The target is methylmalonyl-CoA epimerase.

Target sequence: MITGLDHVAIAVKNLEETVRLYETVLGLKAERIEPFPPQKVKVAIFRLGETKIELISPMSPESTVARFLEKRGEGLHHIAIQVDNLEETLEILKAKGVKLVDEKPRLGVEGVKVAFIHPKSMSGVLVELCQKH

Starting binder sequence: METEAERLSRELMARMPGHVELLREVFGGDDQVEAMLRGNKDALRSFHFEFRRAFTAEEQALYDRIMELLDQ

Every structure and binding outcome here is a computed prediction, and none has been measured.

Q: What does E59Y do in the binder's fifth helix?

A: The calculation strongly disfavors it. Binder Glu59 forms a salt bridge with target Arg106, whereas with tyrosine the model cannot place the binder reliably. Losing the negative charge is a likely cause, and the bulky ring may add to it.

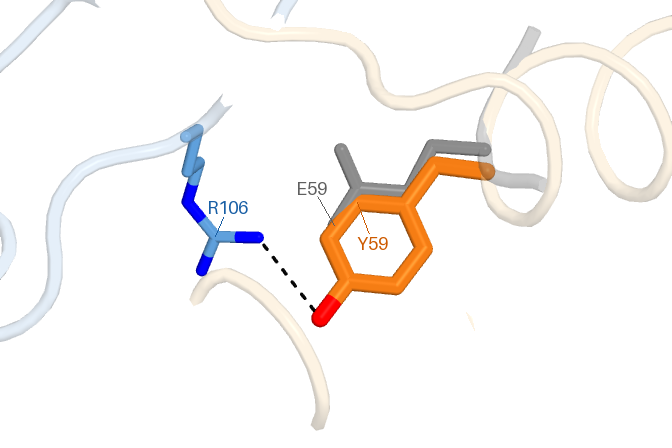
E59Y beside target Arg106, with the old side chain in gray, the new one in orange and target residues in blue. The close-ups each come from a single predicted structure, whose polar contacts are dashed; only those that persist from model to model count as bonds in the text.

Q: How does S46G, in the fourth helix, compare with the starting sequence?

A: It is predicted to bind more tightly and becomes the parent sequence. Binder Ser46 rests against target Thr64, which glycine only grazes. Binder Gln32 now leans on that threonine, although binder Asp31 loses its salt bridge to target Arg67. Removing the side chain may let the binder settle differently, but the contacts do not clearly explain the gain.

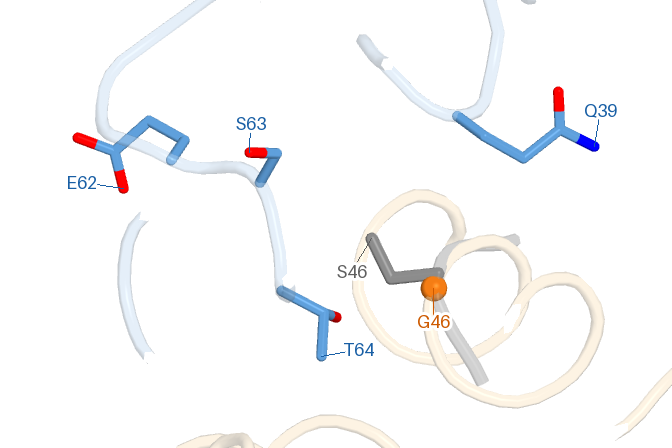
S46G with target Gln39, Glu62, Ser63 and Thr64.

Q: What follows from H19Q in the second helix?

A: This design is expected to be a stronger binder, and the mutation is kept. Like the histidine, binder Gln19 hydrogen-bonds to target Asp102 and touches Arg106, but it gives up target Val101 and Phe116. Binder Leu22 picks up both. A flexible amide plausibly preserves the polar link while leaving the hydrophobic patch to leucine.

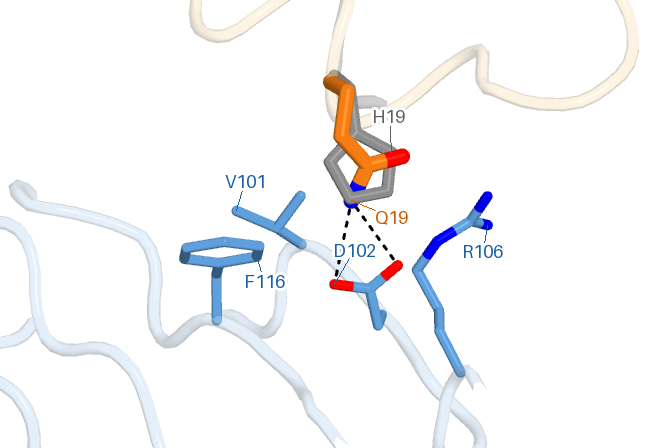
H19Q with target Val101, Asp102, Arg106 and Phe116.

Q: How do E25D, R45N and E59D fare together?

A: The calculation favors them, and all three enter the parent sequence. In the binder's second helix, Asp25 keeps the hydrogen bond to target His118 and now also lies against it, while a backbone bond to target Lys71 goes. In the fourth, binder Asn45 stays against target Pro38 and Gln39 and adds a hydrogen bond to the proline's backbone. Binder Asp59 retains the bridge to target Arg106. Shorter polar side chains may fit more snugly, though the credit cannot be divided.

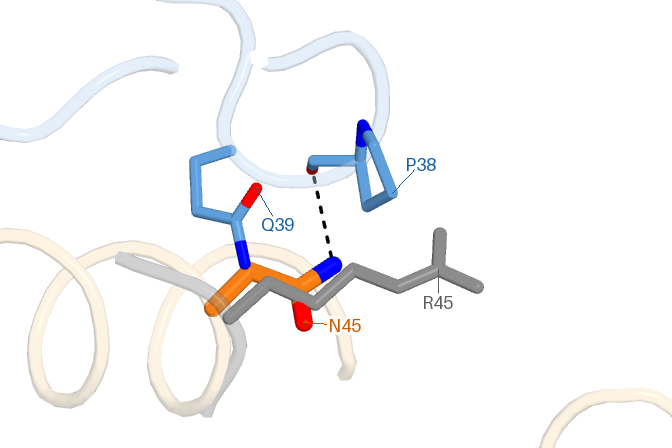
R45N with target Pro38 and Gln39.

Q: What about E6Q, L37E and Y63L, in the first, third and fifth helices?

A: Predicted binding is about the same, so the parent sequence stays. Binder positions 6 and 37 have no lasting contact with the target before or after. Binder Tyr63 hydrogen-bonds to target Gln39, which leucine cannot do with its side chain, so that bond appears dispensable in this combination.

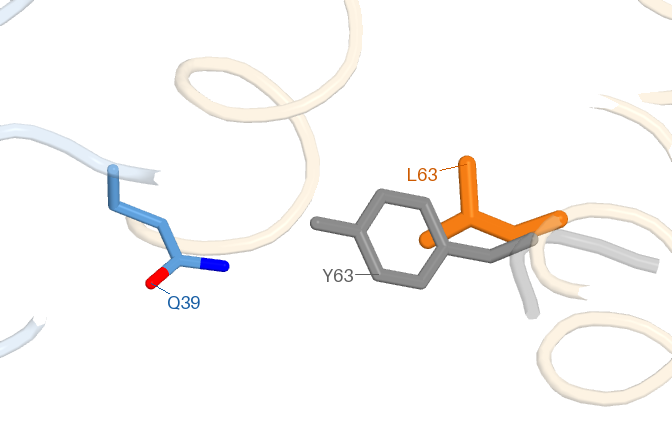
Y63L with target Gln39.

Q: What happens with Q19V, V26I and F27Y in the second helix, plus D59N?

A: By the model, this design is far less likely to bind, and no dependable complex emerges. In the parent sequence, Gln19 bonds to target Asp102, Val26 meets target Pro119, and Phe27 nestles among target Thr64, Phe68, His77 and Leu126. Valine lacks a polar group, isoleucine and tyrosine add bulk, and asparagine removes the charge facing target Arg106. Any of these could contribute.

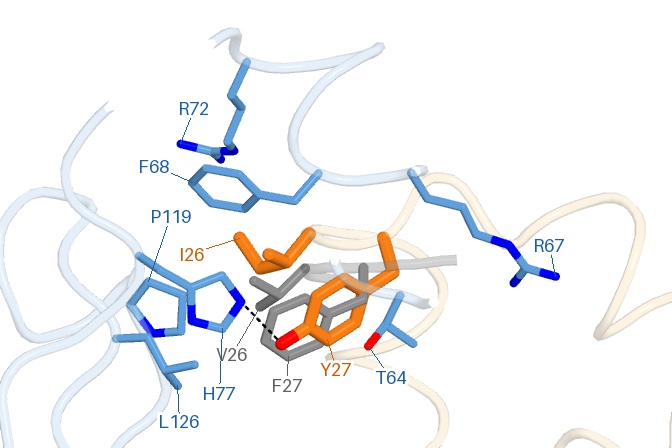
F27Y and V26I with target Thr64, Arg67, Phe68, Arg72, His77, Pro119 and Leu126.

Q: How does the binder respond to M16E, R53F, F55T and Q60Y?

A: It is predicted to bind much more weakly, with no trustworthy placement on the target. Before the change, the binder's loop residue Met16 lies against target Arg106, and its fourth-helix Arg53 touches target His7 and pairs with target Glu54. Binder Phe55, in another loop, and Gln60, in the fifth helix, both engage target Val109. The lost salt bridge is only one of several possible causes.

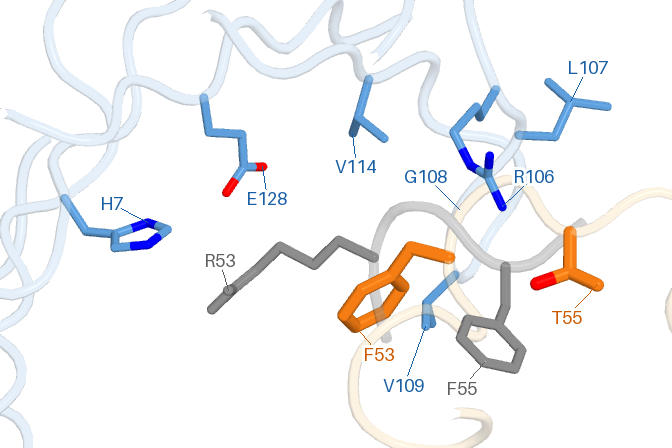
R53F and F55T with target His7, Arg106, Leu107, Gly108, Val109, Val114 and Glu128.

Q: What does E6Q do alone?

A: The calculation is essentially indifferent, and the mutation is not kept. Neither glutamate nor glutamine at this first-helix position holds a contact with the target, so its charge probably matters little.

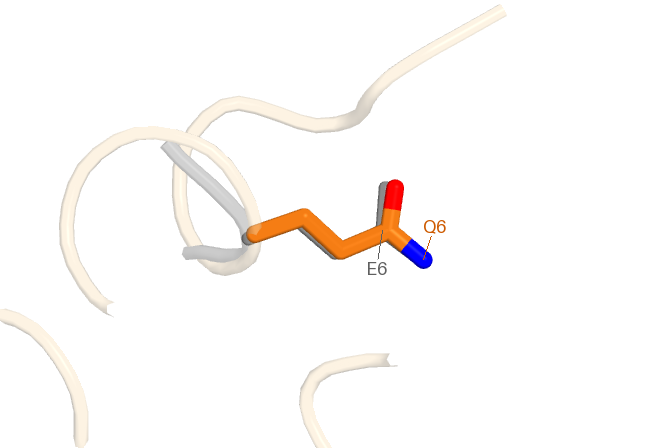
E6Q, with no target residue near enough to be drawn.

Q: What is the effect of E50R in the fourth helix?

A: The design is expected to be a much weaker binder. Binder Glu50 rests on target Thr64 and hydrogen-bonds to target His77. Arginine bonds to both, while binder Phe27 and Gln32 lose contacts with Thr64. The contacts alone do not explain so large a drop, but a longer, positive side chain may suit this site poorly.

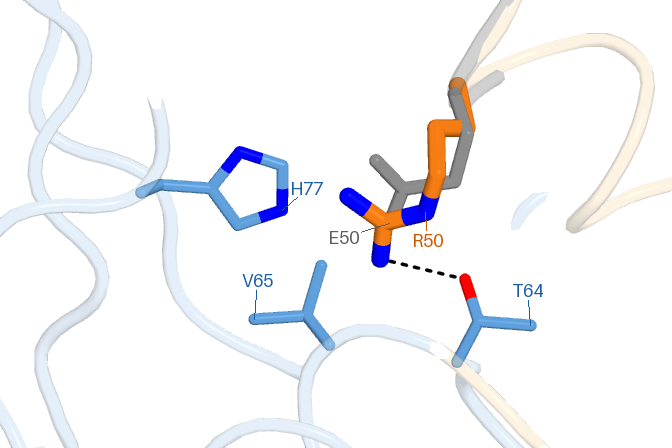
E50R with target Thr64, Val65 and His77.

Q: Where do S9T, L23F, A57I and D71N leave the design?

A: It is more likely to bind, by the model, and all four are carried forward. In the binder's fifth helix, Ala57 only brushes target Val109, whereas the larger, hydrophobic Ile57 sits against it. Binder position 23 remains at the fringe of target Thr64, and positions 9 and 71 make no persistent contact. Elsewhere, binder Arg52 reaches target Phe36. The isoleucine is a plausible contributor but is not tested alone.

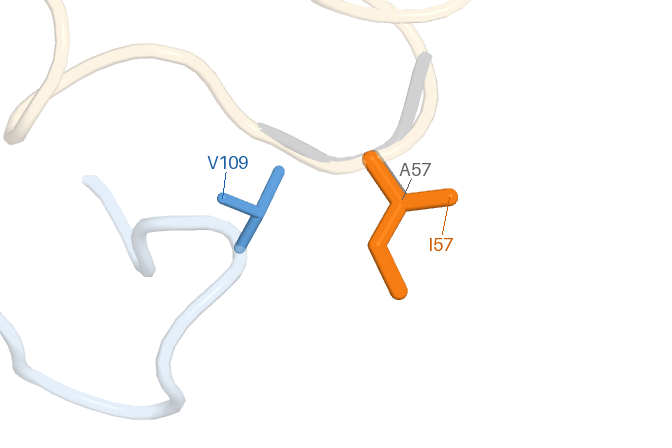
A57I with target Val109.

Q: How does D59L compare with this parent sequence?

A: It is disfavored by the calculation. The salt bridge from binder Asp59 to target Arg106 gives way to a glancing contact, and binder Met16 and Ala54 also lose hold of that arginine. As with tyrosine, an uncharged side chain seems a poor partner for it.

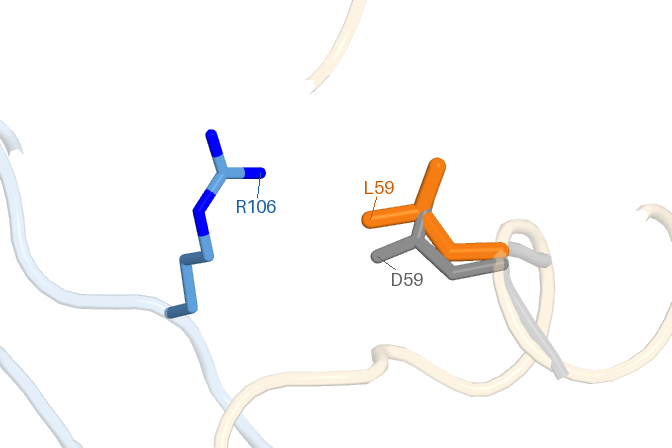
D59L with target Arg106.

Q: And D59E?

A: Predicted binding hardly changes, so aspartate stays. Glutamate makes the same bridge to target Arg106, suggesting that charge matters more than length here. It also hints that the earlier gain from E25D, R45N and E59D owes little to position 59.

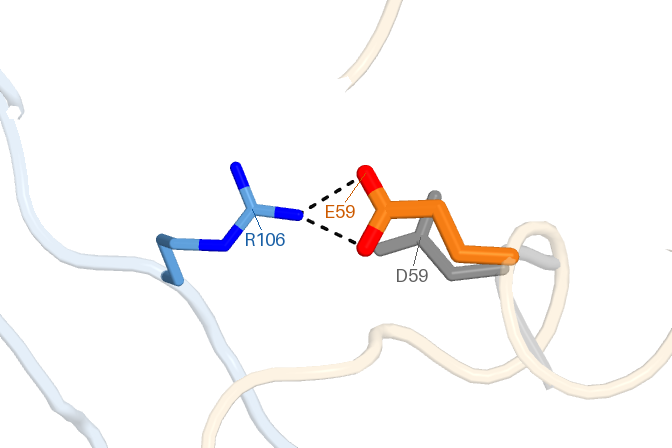
D59E with target Arg106.

Q: What comes of F51R and R53Y in the fourth helix, together with I57N?

A: The model expects a weaker binder. Binder Arg51 still touches target Phe116, but brings a charge where two aromatic rings meet in the parent sequence. Binder Tyr53 reduces the salt bridge with target Glu54 to a hydrogen bond and leaves target His7. Binder Asn57 scarcely reaches target Val109. Each looks like a poorer chemical match, though their shares are unknown.

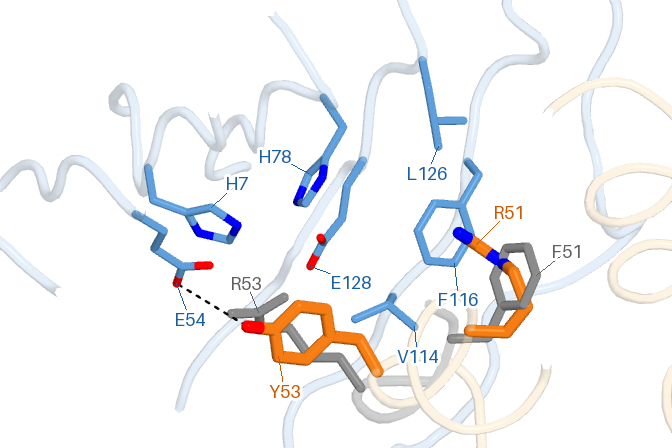
R53Y and F51R with target His7, Glu54, His78, Val114, Phe116, Leu126 and Glu128.

Q: How does a design with M16L, E21Q, E50D and F55H fare?

A: It is strongly disfavored by the calculation. Binder Leu16 still meets target Arg106, and binder His55 keeps the backbone-to-backbone bond with target Val109. In the binder's second helix, however, Gln21 loses the salt bridge to target Lys99. Binder Asp50 keeps its charge but loses the hydrogen bonds to target Thr64 and His77, perhaps because it is too short. These polar losses are plausible causes, though neither is isolated.

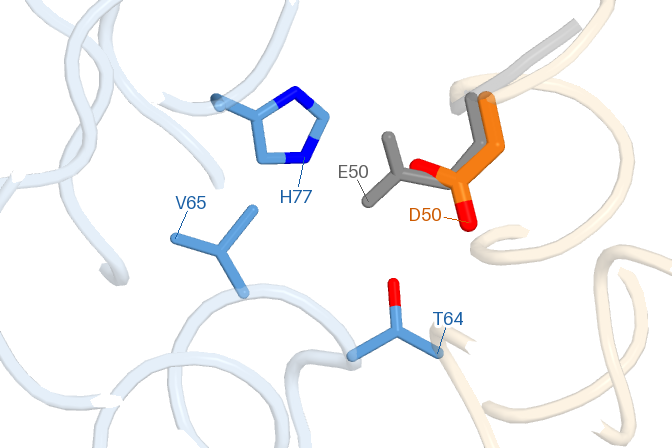
E50D with target Thr64, Val65 and His77.

Q: What do G18N, F27Y and Y63M do?

A: The design is predicted to bind far more weakly. Second-helix Asn18 gains a hydrogen bond to the backbone of target Val101, which glycine only skims. Binder Tyr27 keeps target Phe68 and His77 but loses Leu126, and binder Met63 drops the bond to target Gln39. Binder Glu21 and Leu22 lose contacts too. Since an earlier design tolerates losing Tyr63, suspicion falls more on crowding at position 18 or a hydroxyl in the largely hydrophobic site at 27.

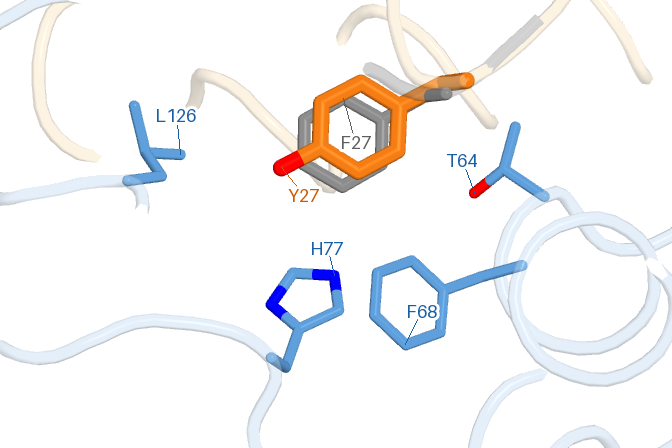
F27Y with target Thr64, Phe68, His77 and Leu126.

Q: What is the result of E21W, D42S, H48L and F55G?

A: Binding is far less likely by the model, which finds no convincing arrangement for the pair. The mutations remove the acids that pair binder Glu21 with target Lys99 and fourth-helix Asp42 with target Lys40, along with the group that bonds binder His48 to target Gln39. Glycine may also loosen the binder loop that meets target Val109. No single cause can be picked out.

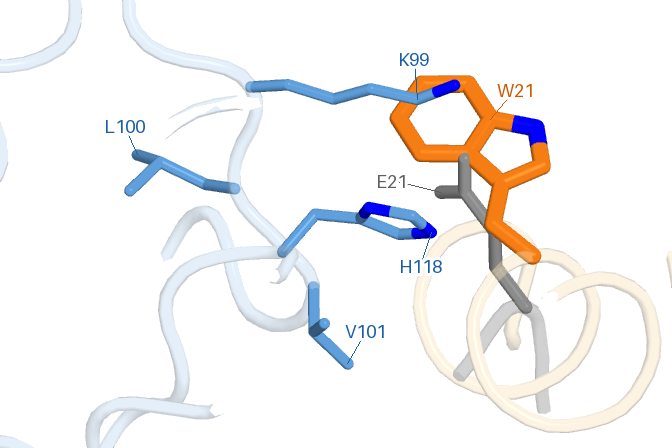
E21W with target Lys99, Leu100, Val101 and His118.

Q: How does E50Y perform?

A: The calculation disfavors it. Binder Glu50 hydrogen-bonds to target Thr64 and His77. Tyrosine instead bonds to the backbone of Thr64 and Val65 and lies against all three, while binder Arg53 loses its bridge to target Glu54. Broader contact evidently does not make up for what is lost. With the arginine and aspartate designs, this suggests that the site prefers both glutamate's charge and its reach.

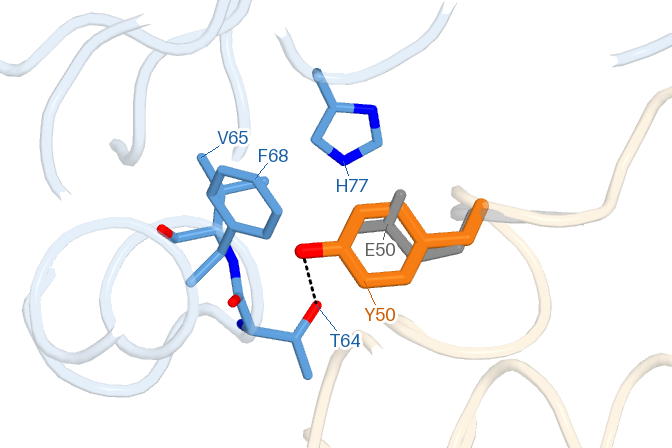
E50Y with target Thr64, Val65, Phe68 and His77.

Q: What happens with M16L, F27L, F51L and R53G?

A: A much weaker binder is expected. Binder Leu16 and Leu51 keep their respective contacts with target Arg106 and Phe116. Binder Leu27 holds target Phe68 but no longer reaches His77 or Leu126, and binder Gly53 gives up target His7 and the bridge to Glu54. The smaller side chains probably leave gaps, although the mutations cannot be judged separately.

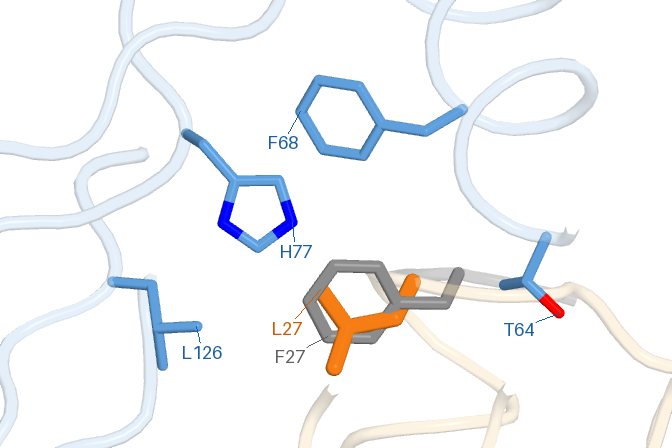
F27L with target Thr64, Phe68, His77 and Leu126.

Q: Which design is best overall?

A: It is the one carrying S9T, H19Q, L23F, E25D, R45N, S46G, A57I, E59D and D71N. It is predicted to bind far more tightly than the starting sequence, with a confidently modelled interface.

Final binder sequence: METEAERLTRELMARMPGQVELFRDVFGGDDQVEAMLRGNKDALNGFHFEFRRAFTIEDQALYDRIMELLNQ

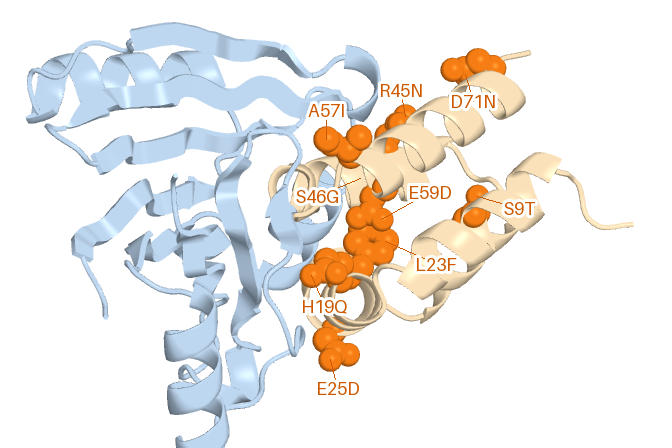
The whole final complex, with the target in pale blue, the binder in pale orange and side chains that differ from the start as orange spheres.

Q: What does this target want from a binder?

A: The clearest evidence comes from single mutations. The predictions favor an acid of either length at binder position 59, facing target Arg106, and glutamate at 50, facing target Thr64 and His77. They also prefer glutamine to histidine at 19, beside target Asp102, and glycine to serine at 46.

The modelled hydrophobic contacts come chiefly from binder Leu22, Phe27, Phe49 and Phe51, with Ile57 against target Val109. Leu22 and Phe49 are never mutated, so their importance is inferred from their positions, Phe49 lying among target Phe36, Val41, Val43 and Ile56. Grouped mutations tentatively support keeping phenylalanine at 27, arginine at 53 for target Glu54, acids at 21 and 42 for target Lys99 and Lys40, and short polar side chains at 25 and 45.

The predictions argue against leucine or tyrosine at 59, against arginine or tyrosine at 50, and against removing several salt bridges or hydrophobic contacts at once.